Mutating a minibinder against a GrpB family protein

The target is a GrpB family protein: MTSNHDHSNMASTSEERLQKATVGELKPHNTSITLQDYDPHWPKLFEQEAERIRSILGNKVLQLEHVGSTSVPGLCAKPIIDMLLVVENSADETAYVPDLEEEGYTLHIREPDWFEHRLFQGPDTAINLHVFSQGTSEIDRMLLFRNWLKANESDRDVYAQVKRSLAQHQWRHVQDYADAKDSIVKEIMERANAVKRND

The starting binder has 87 residues in three helices: SLKERALEYAYQEIDPLFDYFDFVLVYAEKGKDIKLKYIKESIEDLENLIEEVEAIEDLEELEKVLNAHFDRAEARKAEHNEALRKQ

Backbone model:
């Protein structure tokens, strides 16, 4: 029996690394996700995905919230539904990761050194599913921001104005975009925290 | 082709990174600056990668550029994780 000589080029290191770095299935880059006026269907999309996640995880779901700009009626947003999932211990991935992945969620970000945060992307809807352990301070911040903008029309309108202004510019440098947005977010959160402290 | 896959990878990674940047910008308090730096540099590296890959005709040069990108990404992630641990 003669040995088989495989003269095909070995897969290059770059091709292997590219394949490993690709999260989920590659999707064609053919659609820009842009800022839209508030869509009252966004809460319905949240509820649909929330029902699915509760069905998948059952009593492991300690809290499941619609957060981010799409959770604030009247606020313009990119049509990406941000969801906050609270579990007992987000570091215990066996409790929730395989079940979510079986249903098409893709674990995109793992941050053991930052609150054991996990970020999943949804399979069908533009979903960002953020997972934290119960008691994590970032949960309170996410809810405070949402609740403040829902209740404070003035800050909601100013935030929307800044978002629309940023969307009109083609930002070539992430730093310029970051600086413009960080200023208004800091002001909003300072006001929200000051009111919370005085209550 | 490798070029097409490289471009699809880079575009696929940038949009979620912008969304994640917005998340950190709004919600993070502990480790915020460390995380923003990591995400900003990751987006900039991918934007530069897109420009480089679009201009490249030679497969060997494309492979070198991709490997350099991944080397930087791995080093950046390690630096980021270390900075968070030190905080």
């Amino acid at each position: 029996m003669t040995s088989n000589h495989d003269h095909s080029n070995m897969a290059s290191t770059s091709e292997e690394r590219l394949q490993k770095a690709t999260v989920g299935e590659l999707k064609p880059h053919n659609t820009s996700i842009t800022l839209q006026d508030y869509d009252p269907h966004w809460p319905k999309l949240f509820e649909q995905e929330a029902e699915r996640i509760r069905s998948i995880l059952g009593n492991k779901v300690l809290q499941l919230e619609h957060v981010g700009s799409t959770s604030v009626p009247g606020l313009c947003a990119k049509p990406i539904i941000d969801m906050l999932l609270v579990v007992e211990n987000s570091a215990d991935e066996t409790a929730y990761v395989p079940d979510l992945e079986e249903e098409g969620y893709t674990l995109h970000i793992r941050e053991p050194d930052w609150f054991e945060h996990r970020l999943f992307q949804g399979p069908d809807t533009a979903i960002n599913l953020h997972v934290f352990s119960q008691g994590t301070s970032e949960i309170d911040r996410m809810l405070l921001f949402r609740n403040w903008l829902k209740a404070n029309e003035s800050d909601r309108d100013v935030y929307a104005q800044v978002k629309r202004s940023l969307a009109q510019h083609q930002w070539r440098h992430v730093q310029d975009y970051a600086d413009a947005k960080d200023s208004i977010v800091k002001e909003i959160m300072e006001r929200a925290n000051a009111v919370k402290r005085n209550d | 082709s490798l070029k097409e896959r490289a471009l699809e990878y880079a575009y696929q990674e940038i949009d979620p990174l912008f969304d994640y940047f917005d998340f950190v910008l709004v919600y993070a308090e502990k480790g915020k600056d460390i995380k923003l730096k990591y995400i900003k540099e990751s987006i900039e590296d991918l934007e530069n990668l897109i420009e480089e890959v679009e201009a490249i005709e030679d497969l060997e040069e494309l492979e070198k550029v991709l490997n350099a990108h991944f080397d930087r990404a791995e080093a950046r992630k390690a630096e980021h994780n270390e900075a968070l641990r030190k905080q």

Binder helix 1 lies along a site that includes target Trp114, His130, Phe132, Met142 and the helical stretch from Val174 to Val185. Helix 2 adds flanking contacts, and helix 3 reaches target Arg17 and Asp113. All structures and outcomes here are computed, not measured. Each trial mutates the reference, meaning the best design so far.

Trial 1 makes Leu66→Arg and Asn81→Ser in helix 3, and predicted affinity is about unchanged. Ser81 gains a hydrogen bond to target Asp113, while Arg66 gives up the leucine's contact with target Ser14 and some packing disappears elsewhere. Gains and losses may cancel, and the starting design remains the reference.

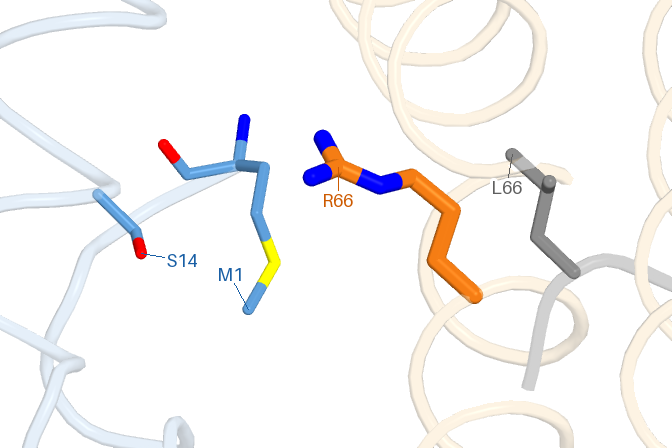
Leu66→Arg near target Met1 and Ser14, with the old side chain gray, the new one orange and target residues blue. Each close-up shows one of several predicted models, with close polar atoms joined by dashes; the text follows the consensus of the predictions, so the two can differ.

Trial 2, Leu25→Arg in helix 1 with Arg85→Gly in helix 3, underperforms in silico. In the reference, Leu25 rests against target Lys181 and Asp182, and Arg85 forms a salt bridge with target Asp113. The variant cannot be placed reliably, so disruption of those contacts is only a plausible cause.

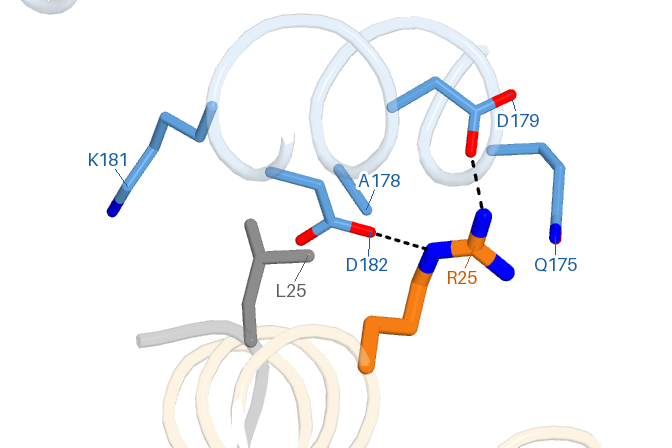
Leu25→Arg beside target Ala178, Lys181 and Asp182.

Trial 3 pairs Phe23→Trp in helix 1 with Lys35→Ala in helix 2 and is disfavored by the calculation. Phe23 occupies a pocket formed by target Trp114, His130, Phe132 and Met142, while Lys35 pairs with target Glu111 and leans on Trp114. No dependable complex emerges, though alanine is probably too short to do either of the lysine's jobs.

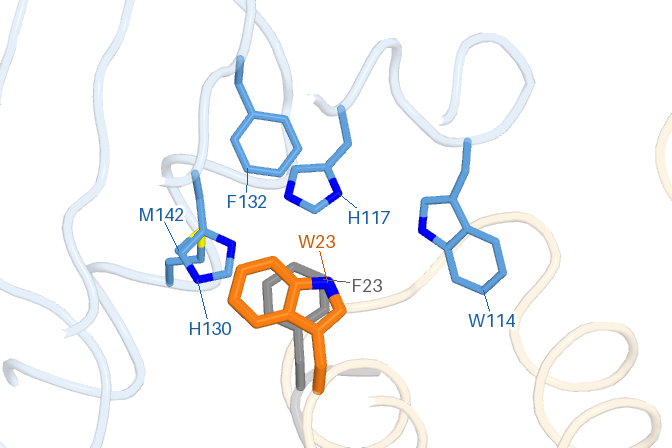
Phe23→Trp among target Trp114, His117, His130, Phe132 and Met142.

With Phe23→Trp and Leu25→Lys in trial 4, predicted affinity is lower. Trp23 keeps the same pocket neighbors, and Lys25 contacts target Ala178 and makes a salt bridge to Asp182. However, position 25 leaves target Lys181, and binder Phe21 loses target Tyr177. The new charge pair may not repay the lost packing.

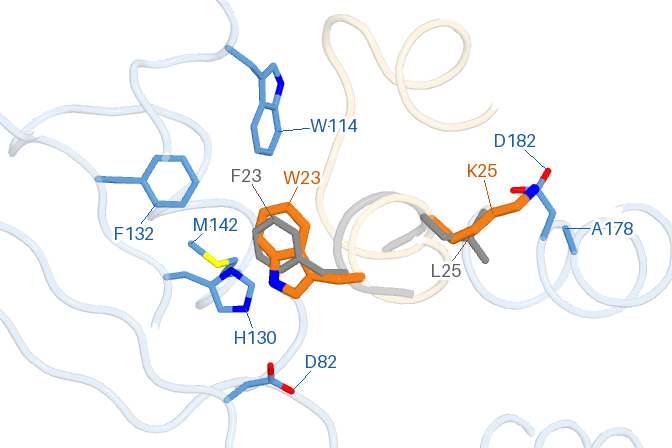
Phe23→Trp and Leu25→Lys with target Trp114, His130, Ala178 and Asp182.

Trial 5 puts Asp22→Glu and Leu25→Gln into helix 1 and underperforms in silico. The longer Glu22 keeps the salt bridge to target Lys181 but loses the hydrogen bond to Tyr177. Gln25 trades leucine's packing for a hydrogen bond to the backbone of target Ala178, and binder Phe21 loses target Val174 and Tyr177. This patch seems sensitive to side-chain shape.

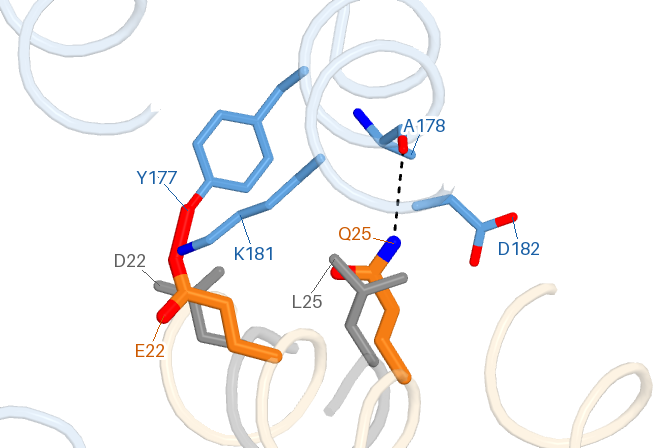
Asp22→Glu and Leu25→Gln against target Tyr177, Ala178, Lys181 and Asp182.

In trial 6, Glu8→Val in helix 1 and Glu47→Ile in helix 2 lower predicted affinity. Val8 no longer holds target Leu26, and binder Lys40 loses target Gln175. Yet position 47, previously without a stable partner, now meets target Trp171, and binder Glu51 pairs with target Arg172. These mixed changes do not clearly explain the result.

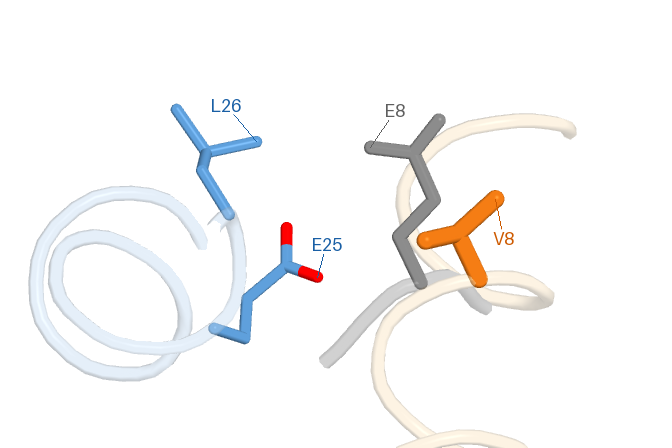
Glu8→Val next to target Glu25 and Leu26.

Trial 7 combines Gln12→Asn and Phe23→Trp, both in helix 1, and the calculation disfavors it. The shorter Asn12 shifts a hydrogen bond from the backbone of target Val23 to that of Lys27. Trp23 retains the pocket contacts, while binder Lys40 loses target Gln175. Neither mutation can be singled out.

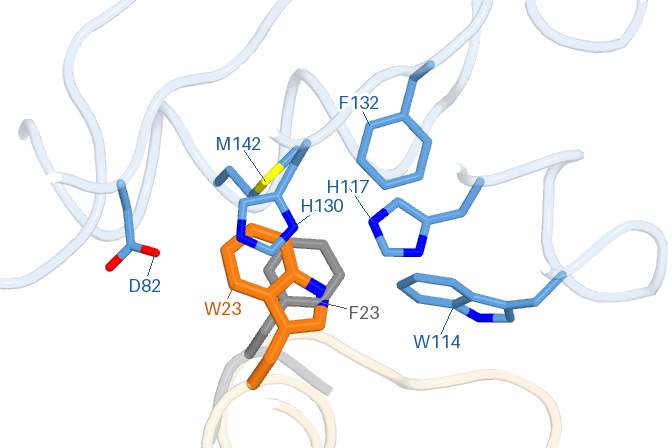
Phe23→Trp with target Asp82, Trp114, His130, Phe132 and Met142.

Trial 8, Tyr9→Val and Asp19→Tyr in helix 1, performs about level with the reference in silico and is not kept. Val9 holds target Leu18 but loses Ala21. Tyr19 replaces a salt bridge to target Lys78 with hydrogen bonds to Asp82 and His130 and packing against Leu119 and Asn128. A richer set of contacts need not raise predicted affinity.

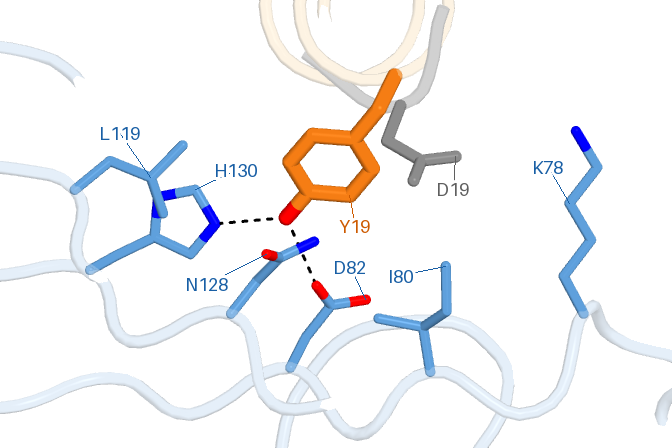
Asp19→Tyr among target Lys78, Asp82, Leu119, Asn128 and His130.

For Tyr11→Phe and Phe23→Tyr, the helix 1 mutations of trial 9, predicted affinity is lower. Phe11 preserves the contact with target His29, whereas Tyr23 keeps target His130 and Met142 but loses Trp114 and Phe132. The added hydroxyl may fit this largely nonpolar pocket poorly.

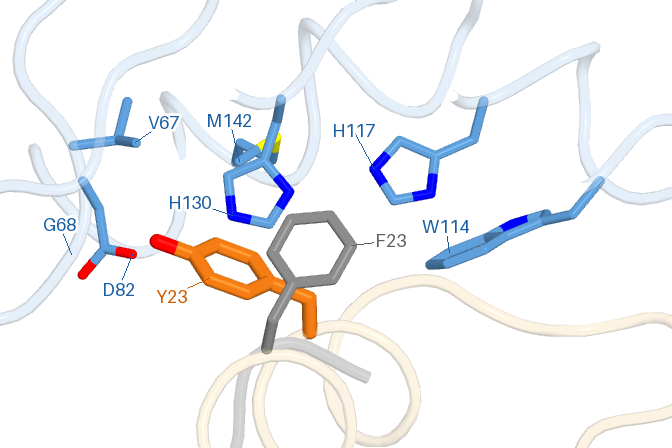
Phe23→Tyr near target Asp82, Trp114, His130 and Met142.

Trial 10 makes Phe21→Ser in helix 1 and Phe70→Gln in helix 3, and it underperforms badly in silico. In the reference, Phe21 covers target Val174, Tyr177 and Ala178, and Phe70 covers target Arg17, Leu18 and Ala21. The variant has no trustworthy binding geometry, plausibly because polar side chains replace hydrophobic anchors on separate patches.

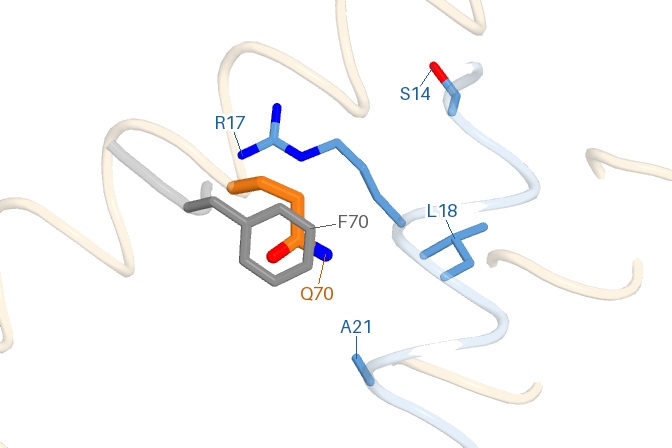
Phe70→Gln beside target Ser14, Arg17, Leu18 and Ala21.

Trial 11 makes Glu8→Thr and Asn81→Arg, and predicted affinity is higher. Thr8 maintains the contact with target Leu26. Where Asn81 only grazes target Asp113, the longer, positive Arg81 lies against it and forms a salt bridge. That may explain the gain, although the mutations are not tested separately. Both enter the reference.

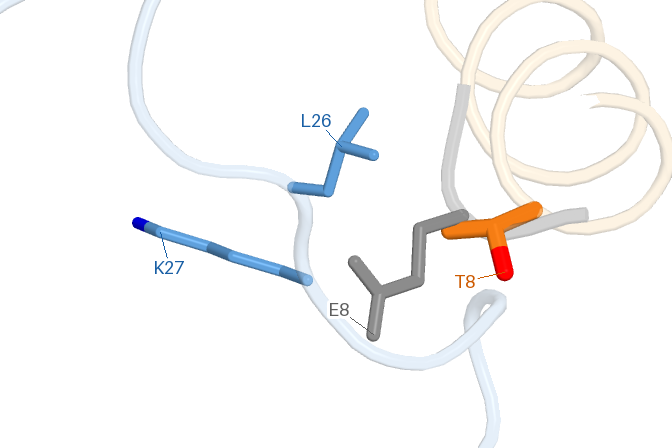
Glu8→Thr next to target Leu26 and Lys27.

Trial 12, Phe23→Trp with Lys35→Leu, is favored by the calculation. Trp23 keeps the pocket contacts and adds a hydrogen bond to target His130. Leu35 stays against target Trp114 but gives up the salt bridge to Glu111, which gains a hydrogen bond from binder His80. Since Trp23 also appears in three disfavored variants, its value seems to depend on its surroundings, perhaps including a nonpolar neighbor at position 35. Both mutations carry forward.

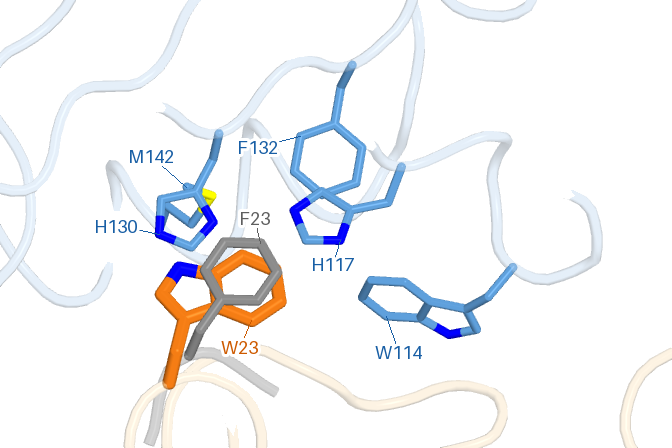
Phe23→Trp surrounded by target Trp114, His117, His130, Phe132 and Met142.

With Asp22→Ala in helix 1 and Leu84→Lys in helix 3, trial 13 has much lower predicted affinity. Alanine cannot reproduce Asp22's polar bonds to target Tyr177 and Lys181, and lysine puts a charge where Leu84 meets target Asp113 and Trp114. Either could matter, but the modelled complex is too uncertain to say.

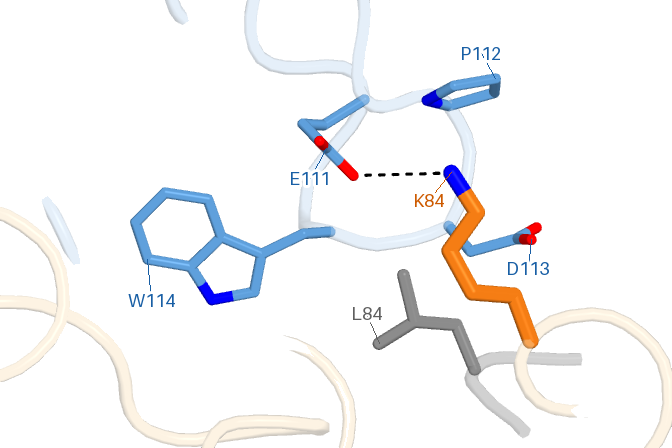
Leu84→Lys near target Glu111, Pro112, Asp113 and Trp114.

Trial 14 puts Tyr9→Arg and Tyr11→Glu into helix 1 and outperforms the reference in silico. Arg9 keeps target Leu18 and exchanges Ala21 for Thr22, while Glu11 largely lets go of target His29. Elsewhere, binder Leu2 and Phe18 pick up target Glu15 and Tyr177 respectively, and binder Tyr27 loses its hydrogen bond to target Gly68. The contacts offer no clear explanation. This variant becomes the reference.

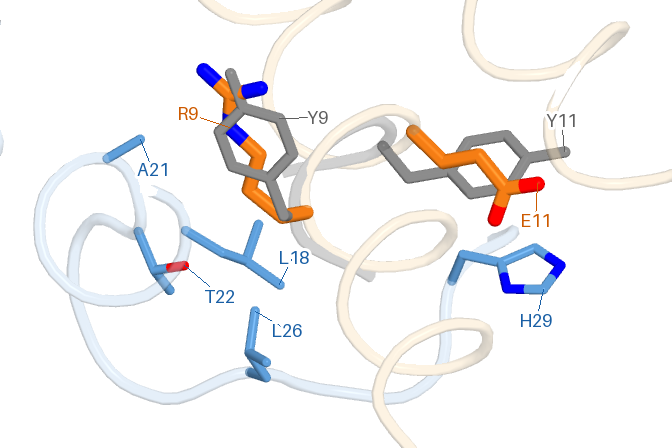
Tyr9→Arg and Tyr11→Glu with target Leu18, Ala21, Thr22, Leu26 and His29.

Trial 15 pairs Trp23→Asn with Lys30→Trp, in the loop after helix 1, and is strongly disfavored by the calculation. Asparagine is probably too small and polar to fill Trp23's pocket. The other mutation adds bulk where Lys30 touches target Phe115 and hydrogen-bonds through its backbone to Trp114. Without a reliable placement, both explanations remain tentative.

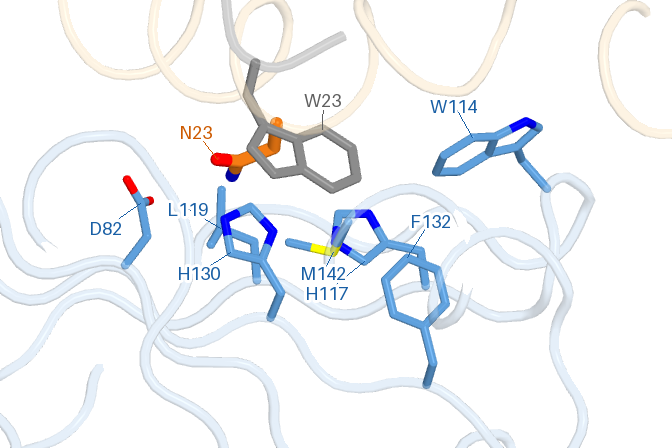
Trp23→Asn, overlaid on the reference's pose, with target Trp114, His117, His130, Phe132 and Met142.

The best design overall comes from trial 14, with far higher predicted affinity than the start. It carries Glu8→Thr, Tyr9→Arg, Tyr11→Glu, Phe23→Trp, Lys35→Leu and Asn81→Arg.

Its sequence is: SLKERALTRAEQEIDPLFDYFDWVLVYAEKGKDILLKYIKESIEDLENLIEEVEAIEDLEELEKVLNAHFDRAEARKAEHREALRKQ

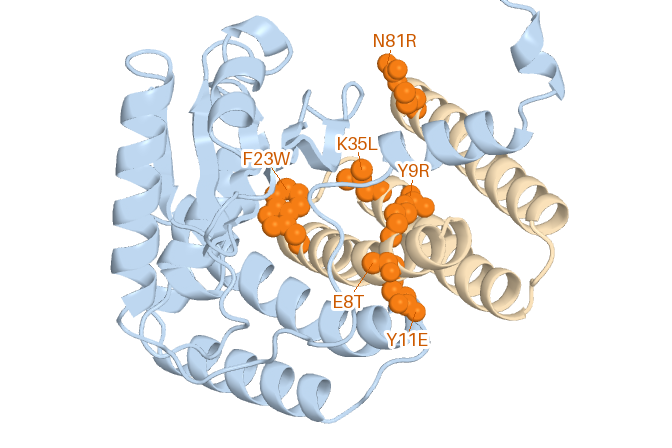
The final complex, with the target pale blue, the binder pale orange and side chains that differ from the start as orange spheres.

The predictions favor a binder with an aromatic residue at position 23, in the pocket around target Trp114 and His130. Tryptophan there does best alongside Leu35, in a design already carrying Thr8 and Arg81. They also favor keeping binder Phe21, Asp22 and Leu25 against the target helix around Tyr177 and Lys181, with the short acid supplying polar bonds amid hydrophobic packing. In helix 3, the favored pattern is Phe70 against target Leu18, Leu84 against target Trp114, and arginines at 81 and 85 pairing with target Asp113. Near the start of helix 1, it is side chains at 8 and 9 that still reach target Leu26 and Leu18.

Because the mutations come in pairs, the warnings are inferences too. The calculation disfavors designs with tyrosine or asparagine at binder position 23, polar replacements at 21, 25, 70 or 84, a substitute for Asp22, or very small residues at 35 or 85. It also suggests caution about trading established packing for a new salt bridge or hydrogen bond.